# Fitting an antibody to a ricin B lectin domain

The surface this antibody Fv covers is mostly loops, with a hydrophobic patch beside a cluster of charges. It belongs to a ricin B lectin domain-containing protein from Clavulina sp. PMI_390. All structures and outcomes here come from computation, not laboratory measurement.

Target: MKDGSAADGNPIILSTINTSRSQAWTFTPTLLFDPDIAPFFFLTHYDTGTVADLSPDSKNVVGGNKGASPTQIWTTEVVNKSQNLYYIRNVTRDTYLSINGSPNGTNPLLSTTNKQAWEVQPNANDGQLVRIYYPLSNFLIDLAASDSRPGAAIIVNSTQSPGLNQQWKIEAAT

Starting design: VH: QVQLQQSGAELMKPGASVKISCKATGYTFTDYNMAWVKQRPGHGLEWIGEIDPDNGETNYNEKFKGKATFTADTSSNTAYMQLSSLTSEDSAVYYCARMDRLDKNYDYWGQGTTLTVSS VL: DIQMTQTTSSLSASLGDRVTISCRASQDIEFKLNWYQQKPDGTVKLLIYYARFLESGVPSRFSGSGSGTDYSLTISNLEQEDIATYFCQQVKSLPSTFGGGTKLEIK

Modelled complex:
């Protein structure tokens, strides 16, 4: 499926701050967040292709080059399937995505022993893409400034449109 | 270079006690845990337990509680394992190994200490 | 306790061969598995950690694979120095446990 505002084509990055954007990926419905098919996965940032990883002390969630460390594998634990609520656990460290306090638009994303639920919302036009929200809010998991460098900050920020730095691909880890 | 140097082979009588040492060089001794592993022919490798030399905390395999006691001396960078009330079942090669606290891998091993318990 | 089983206790292979050594856990260990090489003189070296990651200084002919309860160590292009016994270890839960070992001999 393709949708574009008047500015689609090449300038998806330049002009699609508006209400629509082109999908870069083919639709693959059998991979949409299915724990029976991909129980362990990378969280791959749509815009940069880097993945959610842990800082060297394993406390902060940061961007990393895919395959560079054992701390890039995640799994889900169902909190409420009908509401798309999950705990998201780092497999190697047995810690969970979380923030301290309430979302404020700049919260560092942490990985801690506190189980915190996240609302995983699939993109209706590309079943492999998700936004990951703090429940009952417009705050979500964000790669700050789309920084592709290892160690780049991942934060909880307000929803943006088109918000490419706020979309994640679920890729099977095998 | 990281090196774990263990004390030499021991020949002991049943009922005695023995203390095996593991001297660490080439790294900051208190930055890693020290694990102890038993190897008998036909029984493979058995994890005895571990010690954190920074604070003295230990974890023992239940099978070795009352048998093995770990200590660490940070002034000499040496870990020790004492085995008490020896029996023929304690005849084995014993290894110390450096353990990364986060990754739980054993990246450097001592050369092994052979203990023979016979009457 | 989690039991680790290496059903093959010894293997013989020729120089240049590809060899696969298997390790099975009694329950899901979520990639929390190490591979070690013990040379005939007793020297022990870490090869692979977290099932797939090669320890620094280990030749790239060694690789790890598997998930859940089933894991493997593969040695491609066997060399004379690969004569050793290979052990897996789970680090998912205490007590940590090892497989029984697989002795590799070169014909």
């Amino acid at each position: 499926m393709k949708d574009g505002s008047a500015a689609d084509g090449n300038p998806i990055i330049l002009s699609t701050i508006n209400t629509s954007r082109s999908q870069a990926w083919t639709f693959t419905p059998t991979l949409l967040f299915d724990p029976d098919i991909a129980p362990f996965f990378f969280l791959t940032h749509y815009d940069t292709g880097t993945v959610a990883d842990l800082s060297p002390d394993s406390k902060n969630v940061v961007g990393g080059n895919k395959g560079a460390s054992p701390t890039q594998i995640w799994t889900t634990e169902v909190v409420n399937k009908s509401q798309n609520l999950y705990y998201i656990r780092n497999v190697t460290r047995d810690t969970y995505l979380s923030i301290n306090g309430s979302p404020n638009g700049t919260n560092p994303l942490l990985s801690t022993t506190n189980k915190q639920a996240w609302e995983v919302q699939p993109n209706a036009n590309d079943g492999q893409l998700v936004r990951i929200y703090y429940p009952l809010s417009n705050f979500l998991i964000d790669l700050a400034a789309s920084d592709s460098r290892p160690g780049a900050a991942i934060i909880v920020n307000s929803t943006q449109s088109p918000g490419l730095n706020q979309q994640w691909k679920i890729e099977a880890a095998t | 270079q990281v090196q774990l140097q263990q004390s030499g082979a021991e020949l002991m009588k049943p009922g005695a006690s023995v203390k095996i040492s593991c001297k660490a060089t080439g790294y900051t001794f208190t930055d890693y845990n020290m694990a102890w592993v038993k190897q008998r022919p036909g029984h493979g490798l058995e994890w005895i337990g571990e010690i954190d030399p920074d604070n003295g905390e230990t974890n023992y395999n239940e099978k070795f509680k009352g048998k093995a006691t770990f200590t660490a001396d940070t002034s000499s960078n040496t870990a020790y394992m004492q085995l008490s009330s020896l029996t023929s079942e304690d005849s084995a090669v014993y290894y110390c190994a450096r353990m990364d606290r986060l990754d739980k891998n054993y990246d450097y091993w001592g050369q092994g200490t052979t203990l023979t318990v016979s009457s | 306790d989690i039991q680790m089983t290496q059903t093959t206790s010894s293997l013989s292979a020729s120089l240049g061969d590809r060899v696969t050594i298997s390790c099975r856990a009694s329950q899901d260990i979520e990639f929390k598995l190490n591979w070690y090489q013990q040379k005939p003189d007793g020297t022990v070296k870490l090869l692979i950690y977290y099932a797939r990651f090669l320890e620094s200084g280990v030749p790239s002919r060694f690789s790890g694979s598997g998930s859940g309860t089933d894991y493997s160590l593969t040695i491609s292009n066997l060399e004379q120095e690969d004569i050793a016994t290979y052990f897996c270890q789970q680090v998912k839960s205490l007590p940590s446990t090892f497989g029984g070992g697989t002795k590799l001999e070169i014909k």

Numbering is sequential along each chain. Binder residues are marked heavy or light, and all others are the target's. Each round edits the reference, meaning the best design so far.

## Round 1

Light K32 pairs with D94 and hydrogen-bonds to V91's backbone, light Y50 touches P70, T92 and R93, and light F53 covers S69 and P70. Are light K32→R, Y50→W and F53→H a gain, a loss or a wash?

Result: A large predicted loss. No reliable complex emerges. Bulkier side chains at light 32 and 50 may crowd the interface, but no edit can be singled out.

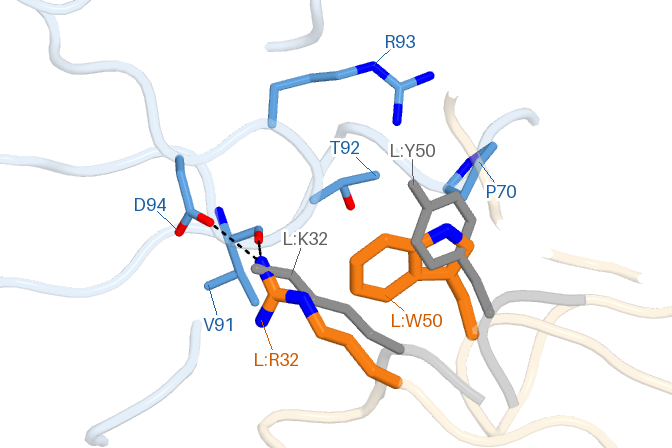
Light K32→R and Y50→W near P70 and V91 to D94, with old side chains gray, new ones orange and target residues blue. Dashes in these pictures mark polar contacts in a single prediction; the discussion ignores those that don't recur across predictions.

## Round 2

Light D28 grazes F40, light Y50 hydrogen-bonds to R93, and light R52 bonds to T174's backbone. What do light D28→N, Y50→F and R52→I do to binding?

Result: Predicted binding is about unchanged. Light N28 still grazes F40, light F50 meets P70, I73, V91 and T92, and light I52 brushes I73, A173 and T174. Added nonpolar contact may offset the two lost hydrogen bonds.

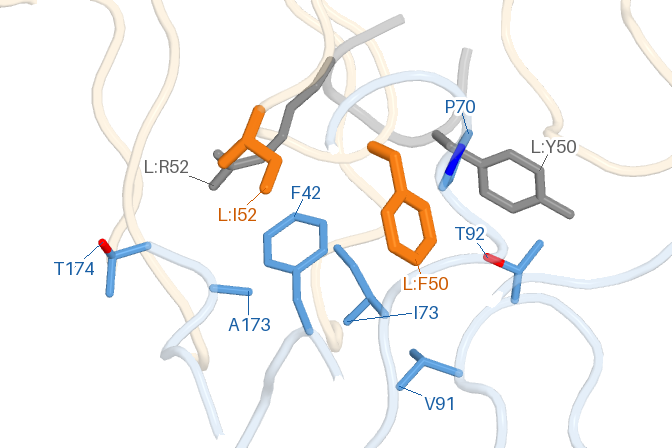
Light Y50→F and R52→I near P70, I73, T92 and T174.

## Round 3

Light D28 skims F40, while light Y50 and F53 share P70. What follows for target engagement from light D28→M, Y50→Q and F53→W?

Result: Probably no change in predicted engagement. Light M28 makes no lasting contact, light Q50 retains P70 and T92, and light W53 spans G67 through P70. In this combination, light 50 does without a ring.

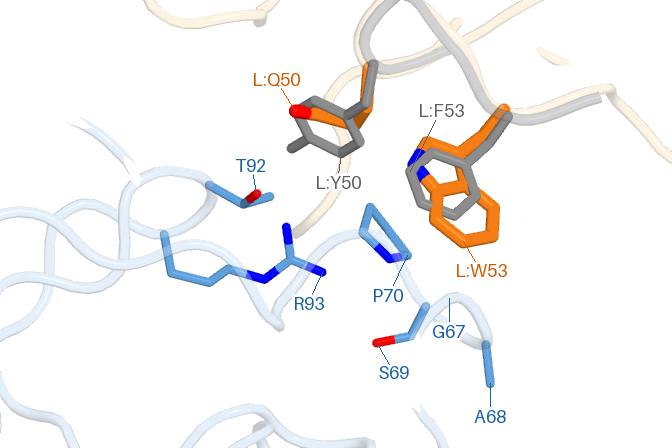
Light F53→W and Y50→Q near G67 to P70, T92 and R93.

## Round 4

Light E30 rests against F40 and forms a salt bridge with R89. Light Y49, in the framework, grazes P70, which light Y50 covers. Would light E30→D, Y49→R and Y50→V improve on the reference?

Result: No, a large predicted setback, with no dependable placement. Aspartate may be too short for R89, and losing both tyrosines could uncover P70.

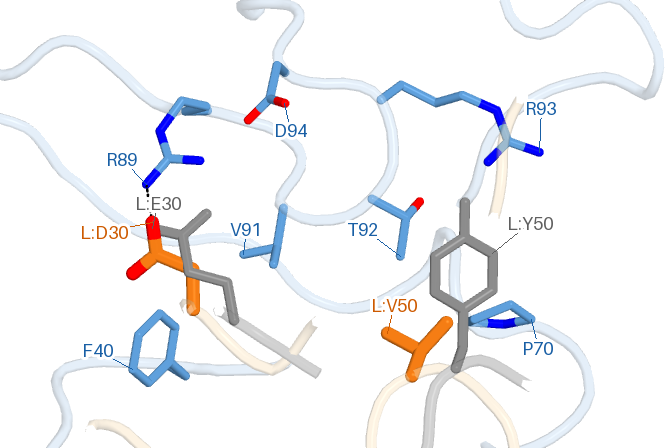
Light E30→D and Y50→V near F40, P70, R89 and T92.

## Round 5

Heavy R101 has no lasting target contact, light F31 touches F40, and light F53 covers S69 and P70. Gain, loss or wash for heavy R101→K with light F31→I and F53→W?

Result: A predicted gain, and all three edits enter the reference. Heavy K101 stays out of contact, light I31 meets I73, and light Y49 settles against P70. Light W53 adds I73 and a hydrogen bond to G67's backbone, which phenylalanine's ring cannot donate. That may help, though tryptophan brought no net gain in round 3.

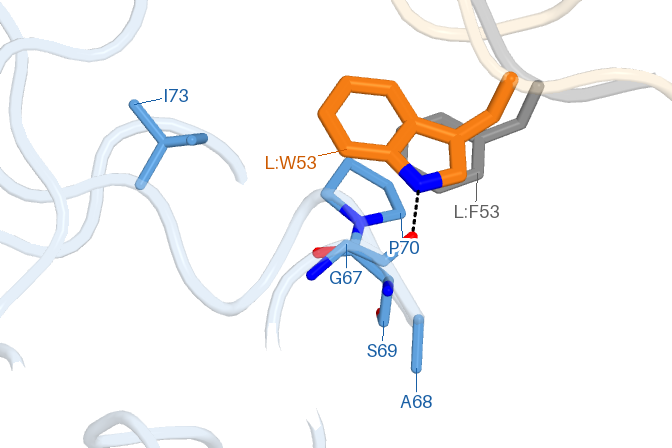
Light F53→W near G67 to P70 and I73.

## Round 6

Heavy L102 lies against R93, light E30 pairs with R89, and light Y50 covers P70, now bonding to T92's backbone. How do heavy L102→P and light E30→N and Y50→S affect binding?

Result: They sharply impair predicted binding, leaving the complex unresolved. Asparagine lacks the charge for R89, serine offers little surface, and proline could distort the heavy loop.

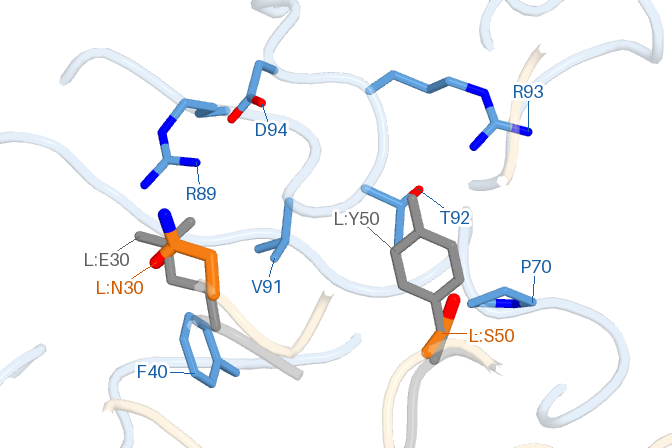
Light E30→N and Y50→S near F40, P70, R89 and T92.

## Round 7

Heavy D103 and light E30 form salt bridges with R93 and R89 respectively, and light Y49 touches P70. What consequence would you expect from heavy D103→Y with light E30→Y and Y49→W?

Result: Much weaker predicted engagement, without a trustworthy arrangement. Both target arginines lose their acidic partners, a plausible cause, though added bulk may also matter.

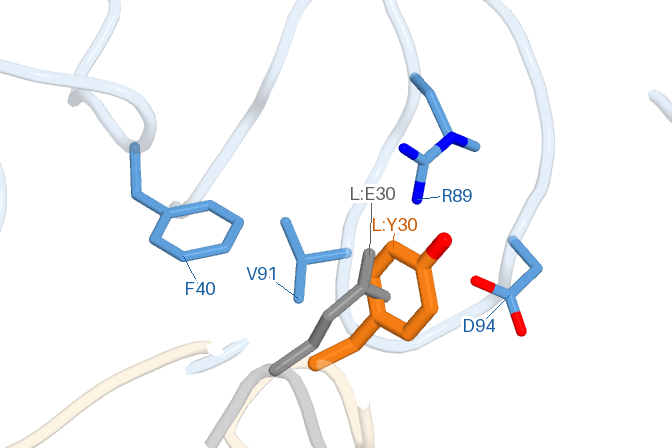
Light E30→Y near F40, R89, V91 and D94.

## Round 8

Heavy P53 is out of contact, light R52 bonds to T174's backbone, and light W53 touches G67, S69, P70 and I73. Would a variant with heavy P53→A and light R52→W and W53→T be an improvement?

Result: No, a predicted lateral move. Heavy A53 touches nothing. Light W52 reaches F40, I73, A173 and T174, while light T53 keeps only P70. Contact gained at one position may cancel contact lost at the next.

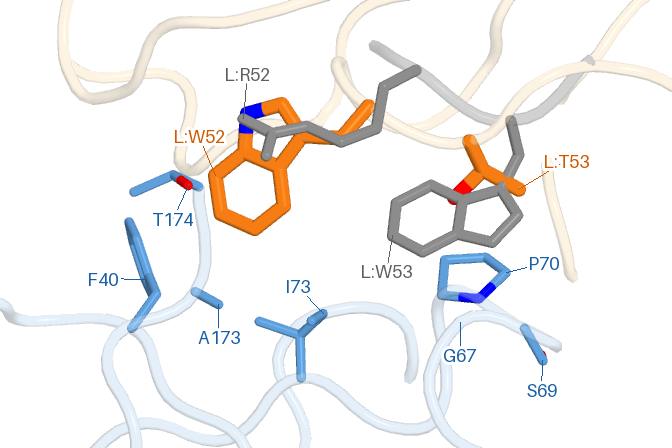
Light R52→W and W53→T near F40, P70, I73, A173 and T174.

## Round 9

Heavy P53 sits in CDR-H2, clear of the target. Is heavy P53→A alone a gain, a loss or a wash?

Result: A predicted wash. Alanine makes no contact either, which likely explains the indifference.

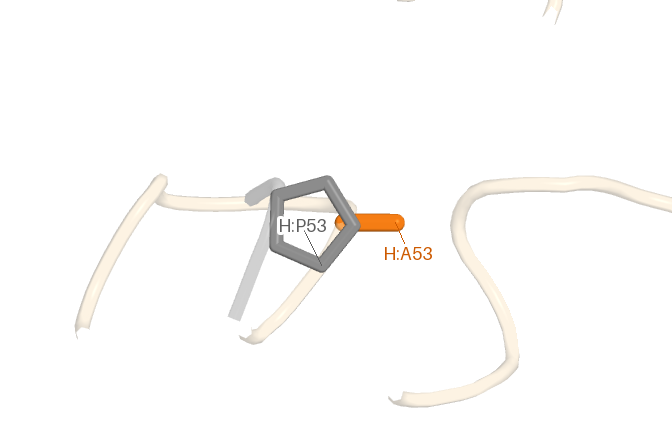
Heavy P53→A, with no target residue close enough to draw.

## Round 10

Heavy P53 and light E55 lack steady contacts, while light R52 bonds to T174's backbone. What do heavy P53→A and light R52→W and E55→Q do to binding?

Result: They enhance predicted binding, and all three are carried forward. Only light W52 touches the target, lying across I73, A173 and T174. Its broad ring plausibly suits this largely nonpolar patch. Heavy P53→A was neutral alone, but light E55→Q may contribute by removing a charge.

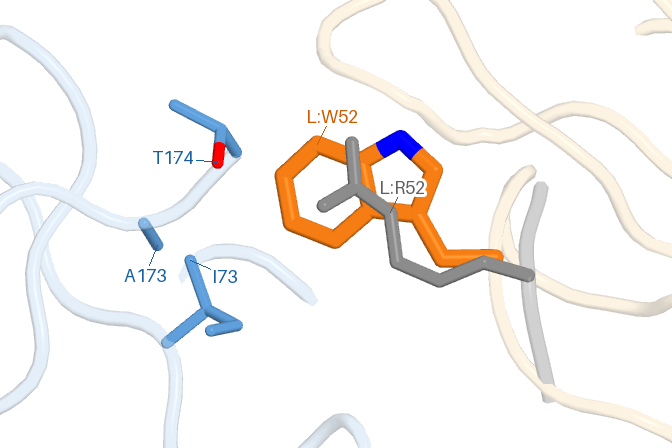
Light R52→W near I73, A173 and T174.

## Round 11

Light I31 now nestles among F40, I73 and V91. What does light I31→R mean for engagement?

Result: Far weaker predicted engagement, with no credible docking. This edit stands alone, and it likely forces a long, charged side chain into a hydrophobic patch.

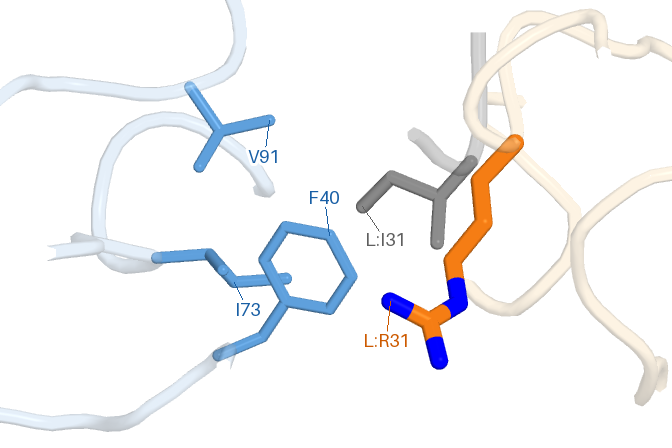
Light I31→R near F40, I73 and V91.

## Round 12

Light I31 fills that patch, light Y50 covers P70 and T92, and light W53 bonds to G67's backbone. Would light I31→V, Y50→W and W53→L beat the reference?

Result: No, a major predicted setback, and the binder's position becomes uncertain. Tryptophan at light 50 also featured in round 1 and may be too large, though the other edits could cost contacts too.

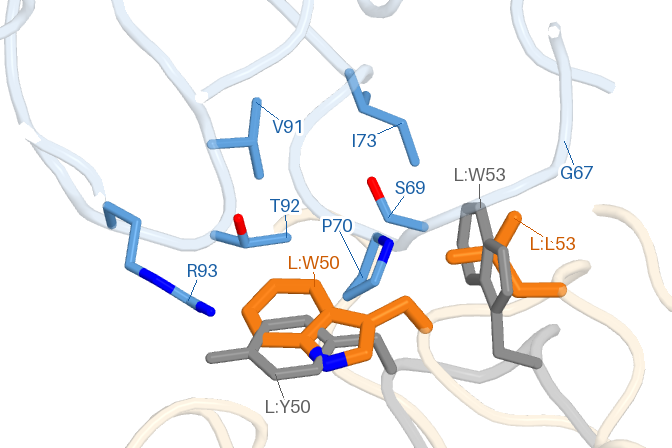
Light W53→L and Y50→W near G67, P70, I73 and T92.

## Round 13

Heavy L102 touches R93 and bonds to it through the backbone, light I31 meets F40, I73 and V91, and light Y50 bonds to T92's backbone. Heavy L102→Y with light I31→V and Y50→F: gain, loss or wash?

Result: A predicted loss. Heavy Y102 and light F50 keep their packing but lose those hydrogen bonds, and light V31 retains only F40. Since light F50 was tolerated in round 2, the other edits are likelier causes.

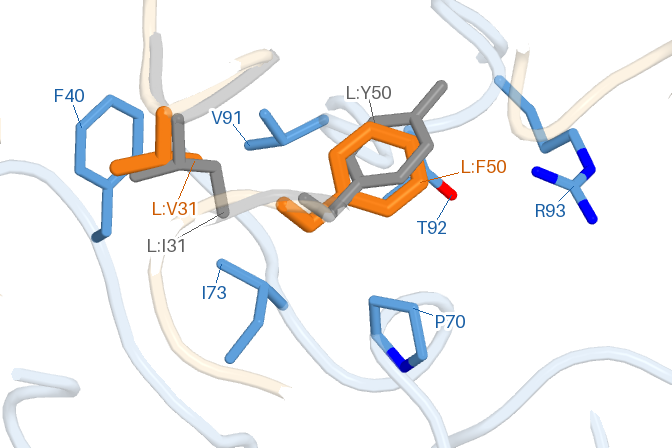
Light Y50→F and I31→V near F40, P70, I73, V91 and T92.

## Round 14

Heavy Y106, in CDR-H3, has no persistent target contact. How does heavy Y106→L affect binding?

Result: It leaves predicted binding about the same. Leucine also stays clear of the target, so the ring seems dispensable.

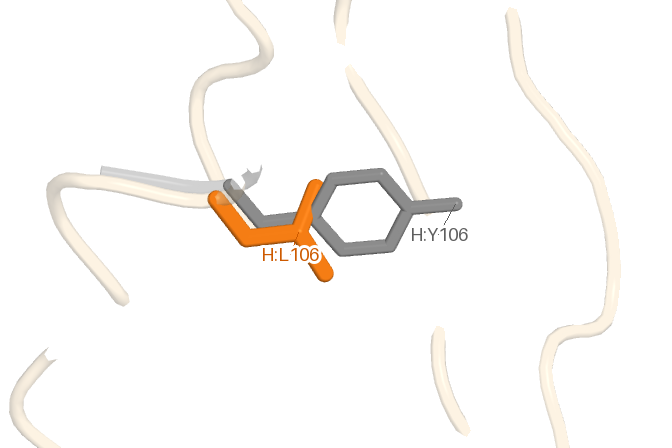
Heavy Y106→L, with no target residue within drawing range.

## Round 15

Heavy L102 lies along R93, light E30 pairs with R89, and light K32 holds D94 and V91. What happens to engagement with heavy L102→Q and light E30→Y and K32→N?

Result: Predicted engagement falls steeply, and no convincing complex forms. Removing both light-chain charges probably undoes the match to R89 and D94.

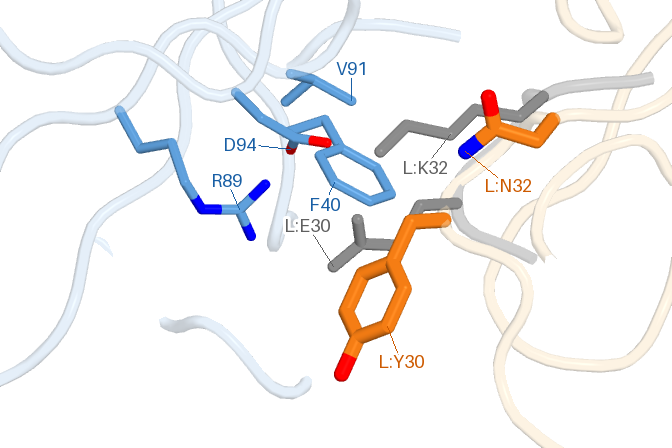
Light E30→Y and K32→N near F40, R89, V91 and D94.

## Round 16

Light V91, in CDR-L3, does not steadily touch the target. Would light V91→I improve on the reference?

Result: Yes, a predicted improvement, and it becomes the reference. Isoleucine makes no lasting contact either, so the contacts do not explain the gain.

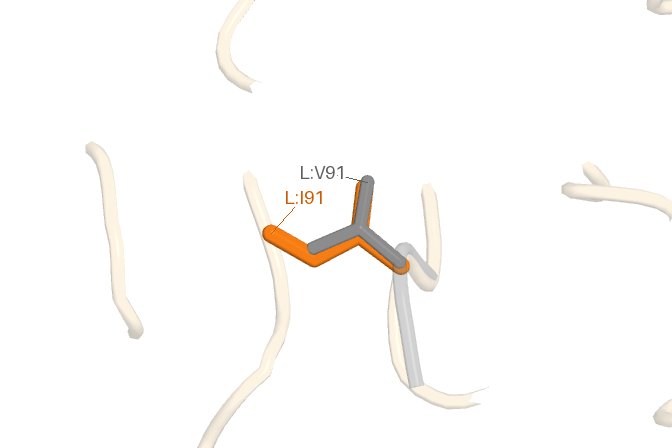
Light V91→I, with no target residue near enough to show.

## Round 17

Light I31 still sits against F40, I73 and V91. Is light I31→K a gain, a loss or a wash?

Result: A large predicted loss, with no reliable binding position. Like arginine, lysine probably brings a charge that this greasy patch cannot accommodate.

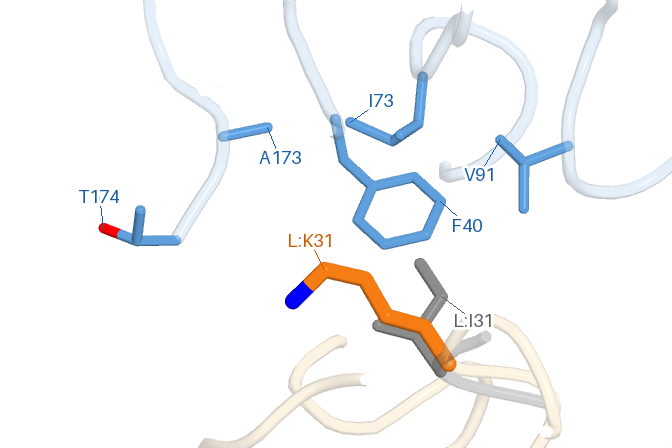
Light I31→K near F40, I73, V91, A173 and T174.

## What this target wants

The best design comes from round 16 and is predicted to bind far better than the start, with a confidently modelled interface. It carries heavy P53→A and R101→K and light F31→I, R52→W, F53→W, E55→Q and V91→I.

Final design: VH: QVQLQQSGAELMKPGASVKISCKATGYTFTDYNMAWVKQRPGHGLEWIGEIDADNGETNYNEKFKGKATFTADTSSNTAYMQLSSLTSEDSAVYYCARMDKLDKNYDYWGQGTTLTVSS VL: DIQMTQTTSSLSASLGDRVTISCRASQDIEIKLNWYQQKPDGTVKLLIYYAWWLQSGVPSRFSGSGSGTDYSLTISNLEQEDIATYFCQQIKSLPSTFGGGTKLEIK

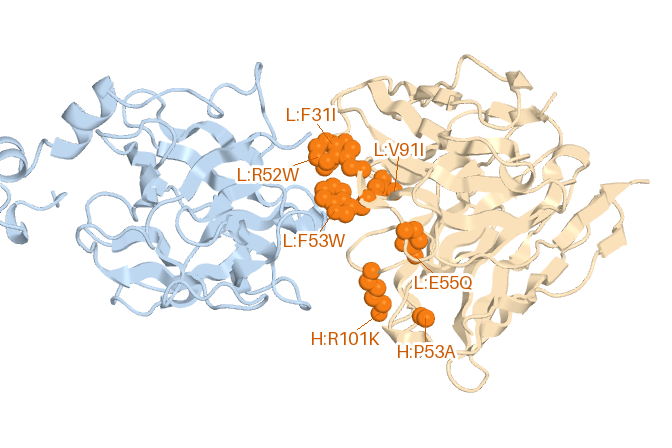
The final complex, with the target pale blue, the binder pale orange and side chains that differ from the start as orange spheres.

The predictions favor a hydrophobic side chain at light 31, with isoleucine reaching F40, I73 and V91. They favor broad rings nearby: light W52 over I73, A173 and T174, light W53 along G67, S69 and P70, and light Y49 and Y50 against P70. Isoleucine at light 91 helps without direct contact.

They also favor keeping light E30 for R89, light K32 for D94, and heavy L102 and D103 for R93. Every variant altering these fared worse, though always with several edits at once.

The clearest thing to avoid is a positive charge at light 31. Tryptophan, valine and serine at light 50 are also suspect, appearing only in combinations with much weaker predicted binding.